Target, a pectate lyase superfamily protein domain-containing protein from Asparagus officinalis: MDPSKFLILSILTLLTHNCSCQSVPSHNEEGHRVVSVDDHFAKGDGATDDSKAFKKAWKETCSSSVSAVLVVPKRRRYLLEQLNFTGPCKSPVTFLIKGTLAAPLNRSEWNDKNRRLWIVFDSVRNLVVKGGGTINGNGHIWWQNSCKRNKTLPCIGAPTALTFVSCNYLRVKNLRIKDSQQFHVVVKDSREVKLSKLFIHAPEKSPNTDGIHLDHASNVVIRNCEIRTGDDCISIWTGSKNVRVHKIFCRNLETWMDPFVTQ

Starting binder, a 118-residue nanobody (VHH): QVKLEESGGGLVQAGGSLRLSCAASGSISSITDMGWFRQAPGKEREFVADIHLEVGFKYYADSVKGRFTIYRDNYKNTVYLQMNSLKPEDTAVYYCNAEDVDRWKDYWGQGTQVTVSS

Co-folded model of the target and the binder:
């Protein structure tokens, strides 16, 4: 056998194997299903009720058999009524809020059944909520009519802007959450929670605008947040445990907190 | 520190095409989005397009949708804006923007002039 022919045959075999590898992996490198609320005909004009579009986008995202990202596009304002984003989801979900979610401007637009909650995530494991966007509670319509400020008014509880219930392995980061109707963020009945890089702002005289409220939450880290509201920065209920707080600027606690405040 | 280097501007006839590029360098690991804004004389800077670097989601201003395409080059941390069917009202200084959500900062390039003549 000619040694040169043997060498040529070996090189040809190697080249054909390399060509096969190149054609397979390049088509799906992202590894995520991507769903935009605009694909479900959200208007993003700050005036049209986009709740139905968000419900449809959530259903698609939460039912994905692979990790999925729900995108709220930047530079648009989405008017939302009370909404529940309910699990369990089939795979991990990222809710990527780049734009603005805005609450209704009239109290009469609120649903009779759940006027205490605006945006709710319920029973969603491995949820990530992020994106640098804004959640605007338009809380002034509730503050000026609060029975705490005017004792002649009926005591009707204002909604919490953002609630996570039974959301284990939760990460919430890089959001502006402003002018909540009552509490800005509530984490309830959840474990393994990380909250970071949140800007939580409301006027100093806004009533009951707690920044972050923990209720039966365990193994919680809160870090790198700025909380400037009209009430408690972080309120920890007795059913919560193993809470670590650091690098927090907090108007109502007089100074920023570094190192850990609670454990 | 993030440095953005733009290129590809120039003079072009109406209906023509240009491709802008922006290369990011420095401490870029936390940059989440890159894109383009533009500013015409006497007007405020306005958004044109951006791309989310991890997810690949692209977003366009209504005025350029269907005519402009944003895309990235994974090898060079470079973002491109392909501008087709250019109109005189597209005349502006185009600025590359990078968003660092972790630091709550935006970074800007120096700008590149695009002039569309009739």
């Amino acid at each position: 056998m000619d040694p040169s022919k043997f060498l040529i045959l070996s090189i040809l075999t190697l080249l054909t194997h390399n060509c096969s590898c190149q054609s397979v992996p390049s088509h799906n490198e992202e590894g995520h299903r991507v769903v935009s609320v605009d694909d479900h005909f959200a208007k993003g004009d700050g005036a049209t009720d986009d709740s139905k579009a968000f419900k449809k986008a959530w259903k698609e995202t939460c039912s994905s058999s692979v990790s999925a990202v729900l995108v709220v596009p930047k530079r648009r304002r989405y008017l939302l009524e009370q909404l529940n984003f309910t699990g369990p989801c089939k795979s991990p979900v990222t809710f990527l809020i780049k734009g603005t979610l805005a609450a209704p401007l009239n109290r009469s637009e609120w649903n009779d059944k759940n006027r205490r909650l605006w945006i709710v995530f319920d029973s969603v494991r491995n949820l990530v909520v992020k994106g640098g966007g804004t959640i605007n509670g338009n809380g002034h319509i509730w503050w000026q009519n609060s029975c705490k400020r005017n004792k002649t008014l009926p005591c009707i509880g204002a909604p919490t802007a953002l609630t996570f219930v039974s959301c284990n392995y939760l990460r919430v980061k890089n959001l502006r959450i402003k002018d909540s109707q009552q509490f800005h963020v509530v984490v309830k009945d959840s474990r393994e929670v990380k909250l970071s890089k949140l800007f939580i702002h409301a006027p100093e005289k806004s009533p009951n605008t707690d920044g972050i409220h923990l209720d039966h939450a365990s193994n919680v880290v809160i870090r790198n947040c700025e909380i400037r509201t009209g009430d408690d920065c972080i309120s920890i209920w007795t059913g919560s445990k193993n809470v670590r707080v650091h690098k927090i600027f907090c108007r109502n606690l007089e100074t920023w907190m570094d190192p850990f405040v609670t454990q | 520190q993030v440095k953005l280097e733009e290129s590809g501007g120039g003079l072009v006839q109406a209906g023509g095409s240009l491709r802008l590029s922006c290369a990011a360098s420095g401490s870029i690991s936390s940059i989440t989005d890159m894109g383009w804004f533009r500013q015409a004389p006497g007007k405020e800077r306005e958004f044109v397009a951006d791309i989310h670097l991890e997810v690949g989601f692209k977003y366009y201003a209504d005025s350029v949708k269907g005519r402009f395409t944003i895309y990235r080059d994974n090898y060079k941390n470079t973002v491109y804006l392909q501008m087709n069917s250019l109109k005189p009202e597209d005349t502006a200084v185009y600025y590359c923007n990078a968003e660092d959500v972790d630091r709550w900062k935006d970074y800007w390039g120096q700008g590149t002039q695009v002039t569309v003549s009739s």

The site combined hydrophobic strand residues of the target (V34, V69, V71, L96, F199) with many basic side chains (K74, R75, K98, K130, R176, K197). The starting binder covered the valines and L96 with CDR2, reached N174 and F199 with CDR3, and met several of the basic residues with acidic ones. Residues are numbered sequentially along each chain, not by an antibody scheme. All structures and binding effects described here were computed, and none is an experimental measurement. Each variant was compared with the template, the best design up to that round.

## Round 1: Y59H/V101Y

Y59H/V101Y was predicted to diminish binding. Binder Y59 in CDR2 had rested against target P73 and R76, while V101 in CDR3 touched target N174 and formed a backbone hydrogen bond with it. The variant could not be placed reliably, so its contacts were unknown and neither substitution could be singled out. The starting design remained the template.

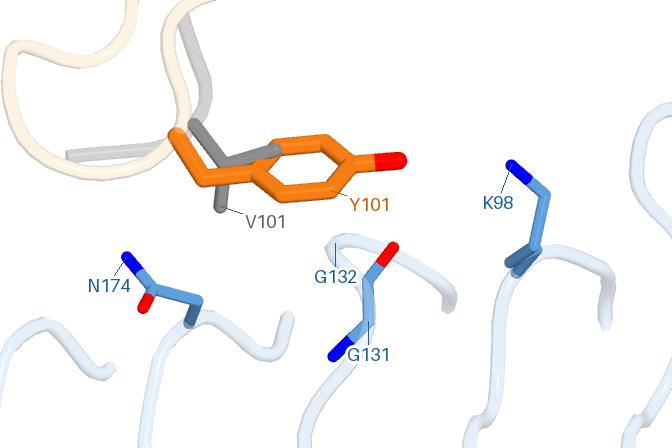
V101Y laid onto the earlier pose near target K98, G131, G132 and N174, with the old side chain gray, the new one orange and target residues blue. Throughout, dashed lines are the polar contacts of just the one model drawn; a bond that most other predictions lack is treated as absent in the text.

## Round 2: F57Y

With F57Y in CDR2, predicted affinity was higher. The phenylalanine had lain against target V34, S36, V71 and P73. Tyrosine kept all but V34 and added a hydrogen bond to S36, suggesting that a hydroxyl suited this polar edge of a hydrophobic patch. Elsewhere, binder D50 switched its salt bridge from target R75 to K74, and binder H52 reached target K98. The variant became the template.

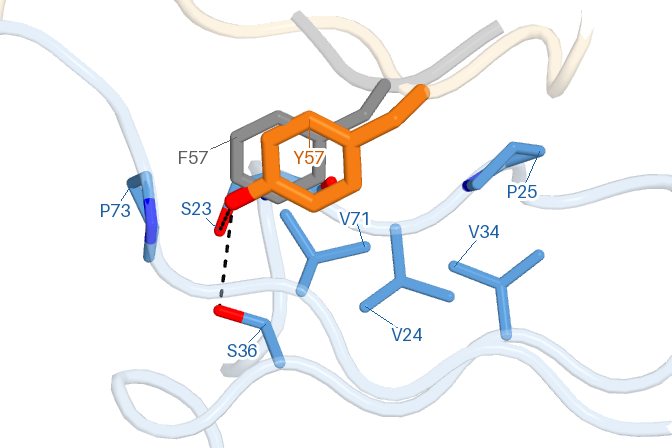
F57Y with target residues including V34, S36, V71 and P73.

## Round 3: K58P

The K58P variant was predicted to bind much worse and was discarded. Binder K58 had made no lasting contact with the target, and the variant gave no dependable model of the complex. Proline restricts the backbone and lacks an amide hydrogen, so it may have distorted the CDR2 segment carrying the neighbouring Y57 and Y59.

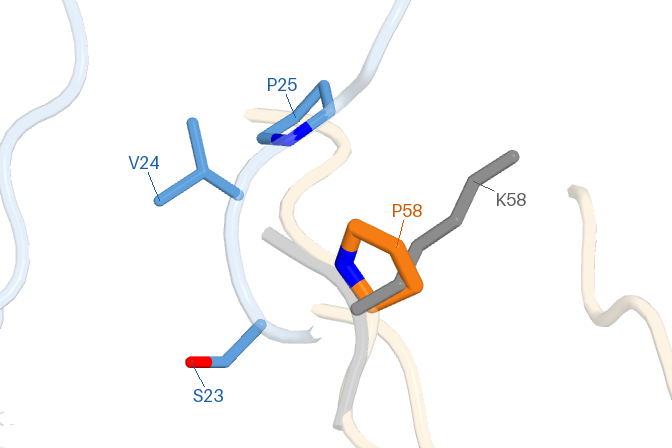
K58P laid onto the earlier pose near target S23, V24 and P25.

## Round 4: V101F

V101F was predicted to diminish binding sharply and was not kept. In the template, this CDR3 valine sat against target G132 and N174; with phenylalanine, the binder's position was uncertain. Together with the tyrosine in round 1, this suggested too little room for an aromatic ring so close to the target backbone.

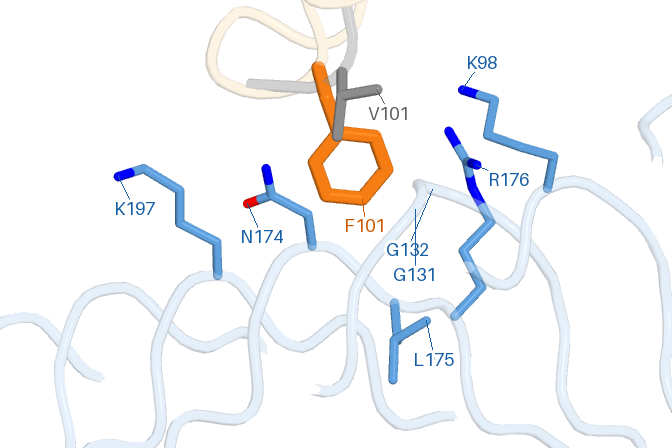
V101F with target residues including G131, G132, N174 and K197.

## Round 5: V55I

V55I in CDR2 was predicted to boost binding. Valine had contacted target V34 and V69, whereas isoleucine contacted only V34. The binder settled differently, with its D102 gaining a backbone hydrogen bond to target K197 and its H52 drawing away from target L96 and K98. A larger aliphatic side chain is compatible with this hydrophobic patch, but the local contacts did not explain the gain, which may have come from the repositioning. V55I joined the template.

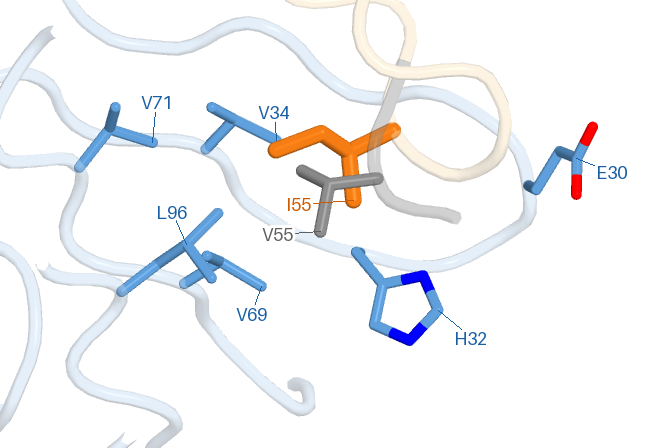
V55I with target residues including V34, V69, V71 and L96.

## Round 6: I31E

Predicted affinity was essentially unchanged by I31E in CDR1. Isoleucine had no persistent target contact, while glutamate lay against target K130, formed salt bridges with K130 and K173, and hydrogen-bonded to N174. As the binder moved, its D33 and D50 gained salt bridges with target K74 and R75, respectively, and its D102 gained a hydrogen bond to N174. However, binder Y59 left target R76, and binder V101 and W104 lost hydrogen bonds to target N174 and K197, respectively. Gains and losses apparently cancelled, and the template stayed as it was.

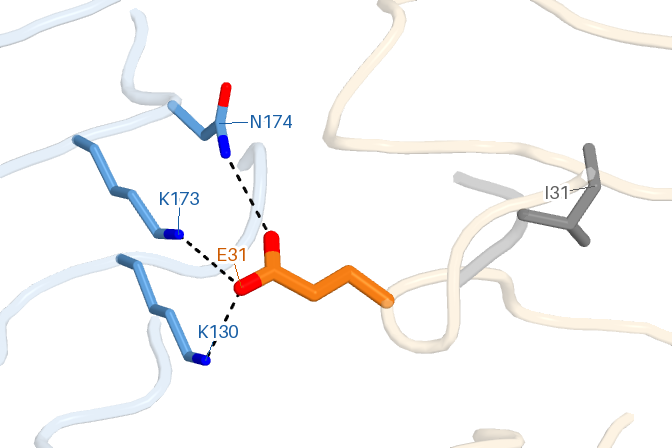
I31E beside target K130, K173 and N174, with the old binder laid onto the new pose.

## Round 7: R103V

R103V in CDR3 gave lower predicted affinity and was set aside. Neither side chain engaged the target steadily, so the effect seemed indirect. The binder moved, and although its D102 now leaned against target K197, both D102 and W104 lost their backbone-mediated hydrogen bonds to that residue. The β-branched valine may have changed the loop's preferred shape.

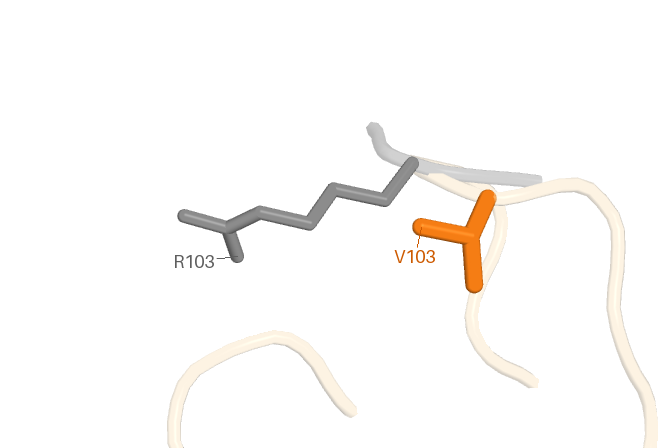
R103V, with no target residue close enough to be drawn.

## Round 8: E99D

The E99D variant was predicted to bind worse, so glutamate was retained. Both acids formed a salt bridge from CDR3 to target K74, but with aspartate, binder D102 and W104 again lost their hydrogen bonds to target K197. The shorter side chain may have kept its partner only by pulling the rest of the loop out of alignment.

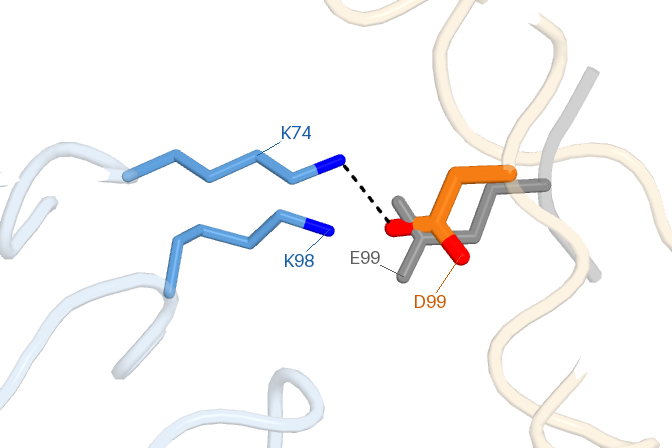
E99D with target K74 and K98.

## Round 9: D102N

Predicted affinity was far lower with D102N, which was not carried forward. The CDR3 aspartate had made backbone hydrogen bonds with target N174 and K197; asparagine touched and hydrogen-bonded to K197 only. In the altered arrangement, binder Y57 left target P73, and binder W104 exchanged its hydrogen bond to the target backbone at K197 for one at G132. Because the two side chains are similar in size, the loss of negative charge near target K173 and K197 was the likely cause, even though D102 had no salt bridge in this template.

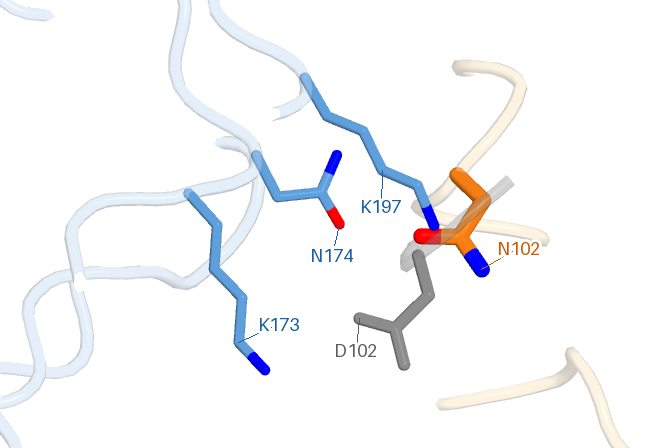
D102N with target K173, N174 and K197.

## Round 10: Y57W

Y57W was predicted to diminish binding greatly, and tyrosine stayed. The tyrosine had fitted against target S36, V71 and P73, with a hydrogen bond to S36. No trustworthy placement emerged for the variant. The larger indole may not have fitted a space that accepted phenylalanine and tyrosine.

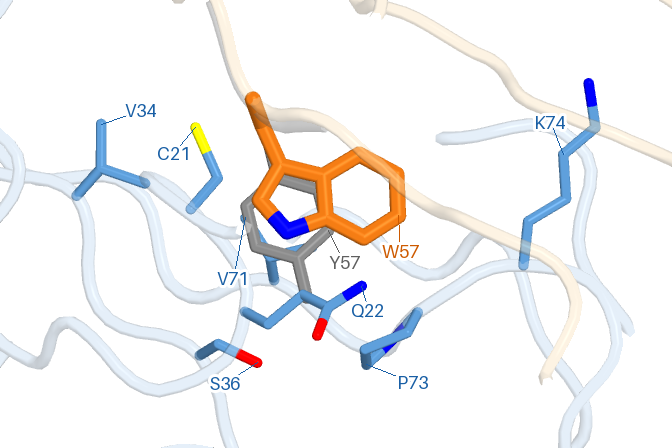
Y57W laid onto the earlier pose near target residues including V34, S36, V71 and P73.

## Round 11: I31E/H52F

I31E/H52F was predicted to boost binding substantially. Binder E31 again engaged target K130, K173 and N174, which isoleucine had not. In CDR2, H52 had only grazed target L96, whereas F52 sat against both L96 and K98. The binder reoriented, and its D33, D50 and E54 gained salt bridges with target K74, R75 and K130, respectively. In exchange, framework F37 left target R75, and binder Y57 lost all contact with target S36.

I31E alone had been neutral on the same template, which pointed to F52, either by itself or in cooperation with E31; H52F was never tested alone. A nonpolar ring plausibly suited the leucine and the aliphatic stem of the lysine better than histidine did. The double variant became the template.

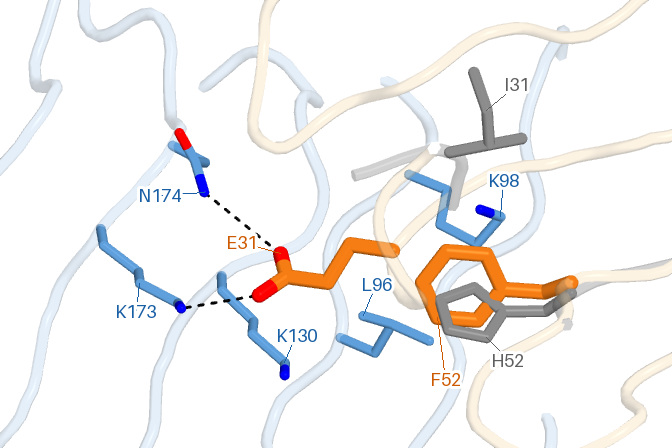
I31E/H52F beside target L96, K98, K130, K173 and N174, with the old binder laid onto the new pose.

## Round 12: D33W

With D33W in CDR1, the binder was predicted to bind worse. Aspartate had bridged target K74 and K98, while tryptophan merely lay against K98. Binder V101 gained contact with target G132, but the binder's D50–R75 salt bridge to the target was lost, as were the contacts of binder F52 and I55 with target K98 and V34, respectively. Removing the charge probably mattered, and the bulk may also have displaced CDR2. The substitution was dropped.

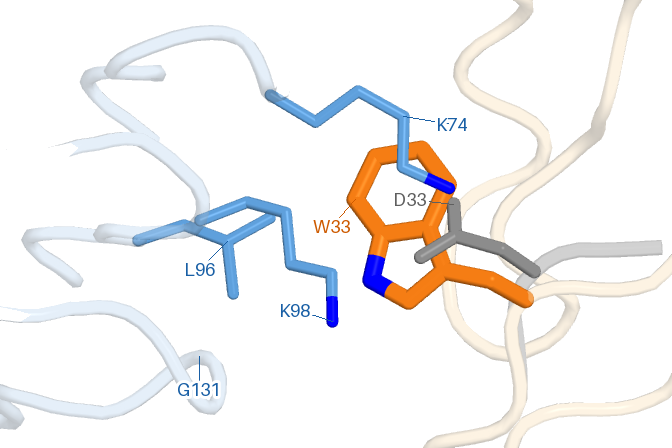
D33W with target K74, L96, K98 and G131.

## Round 13: D33S

D33S was predicted to diminish binding and was not adopted. Serine offered a hydrogen bond to target K98 in place of the salt bridges with K74 and K98. Binder V101 again reached target G132, and no other contacts were lost. Since both small and large neutral residues fared worse, the position appeared to need its negative charge.

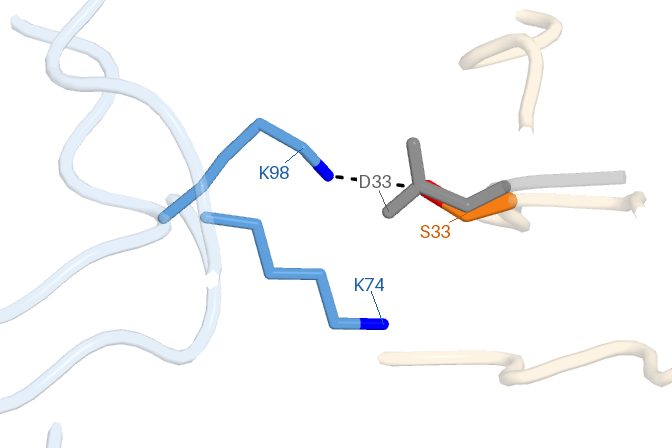
D33S with target K74 and K98.

## Round 14: E54H

E54H in CDR2 gave much lower predicted affinity, leaving the template unchanged. Glutamate had formed a salt bridge with target K130, whereas histidine only brushed K130 and target E30. Binder V101 gained contact with target G132, but binder E31 lost its salt bridge to target K173 and its hydrogen bond to N174. Binder E54 and E31 shared K130, so removing one acid may have unsettled the other.

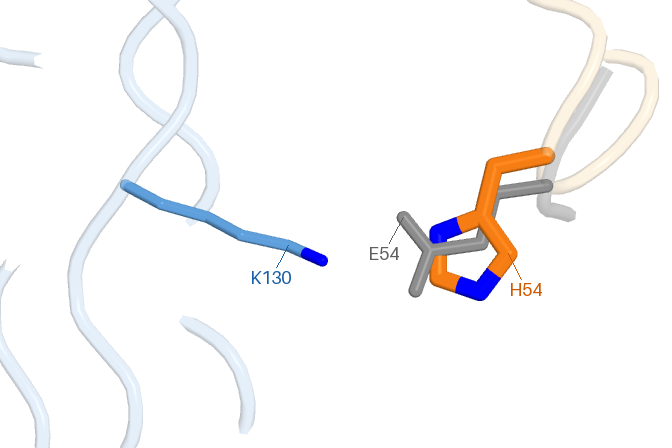
E54H with target K130.

## Round 15: E31F/Y57G

The E31F/Y57G variant was predicted to bind far worse and was discarded. E31F removed the carboxylate that engaged target K130, K173 and N174, and Y57G removed the ring resting on target V71 while making CDR2 more flexible. The complex could not be modelled with confidence, and the two effects could not be separated.

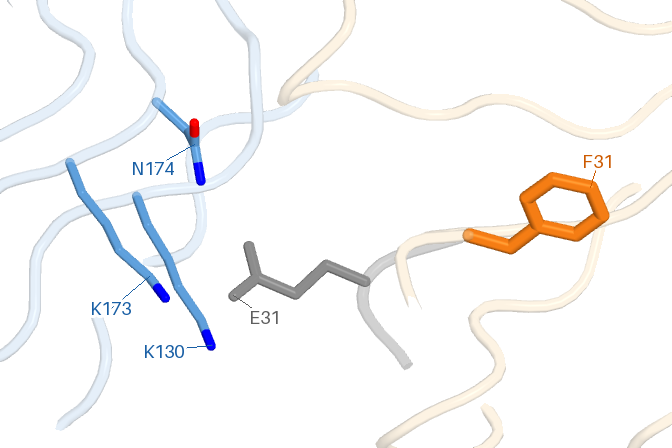
E31F laid onto the earlier pose near target K130, K173 and N174.

## Final design and site preferences

The best design overall came from round 11 and carried I31E/H52F/V55I/F57Y. It had a confidently modelled interface and was predicted to bind far better than the starting nanobody.

Final binder: QVKLEESGGGLVQAGGSLRLSCAASGSISSETDMGWFRQAPGKEREFVADIFLEIGYKYYADSVKGRFTIYRDNYKNTVYLQMNSLKPEDTAVYYCNAEDVDRWKDYWGQGTQVTVSS

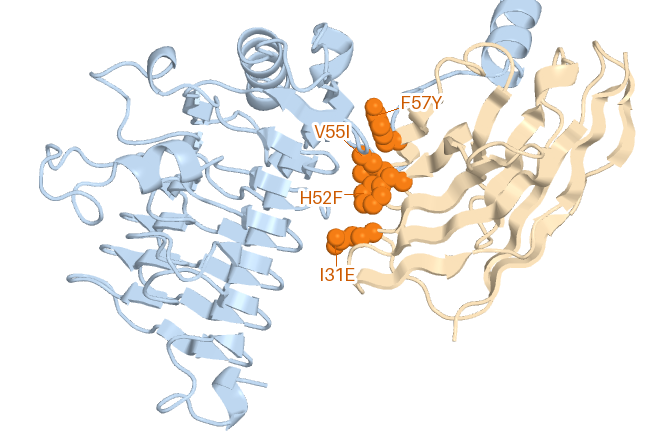
The final complex, with the target pale blue, the binder pale orange and side chains that differ from the start as orange spheres.

The predictions favored acidic binder residues facing the target's lysines: D33 at K74 and K98, E54 at K130, D102 at K173 and K197, and glutamate rather than aspartate at position 99 for K74. Binder D50, never varied, paired with target K74 and R75. Binder E31 joined this network but was favored only alongside F52.

On the hydrophobic surface, the models preferred binder F52 against target L96 and K98, I55 against V34 and V69, and Y57 against V71. Binder Y59 covered target P73, and the untested W104 spanned target G132, N174, L175, R176 and F199.

The predictions argued against neutralizing binder positions 33, 54 or 102, and against tryptophan at 57 or an aromatic ring in place of V101. They also disfavored proline at 58 and valine at 103, positions that had no steady target contact but probably helped to shape the binding loops.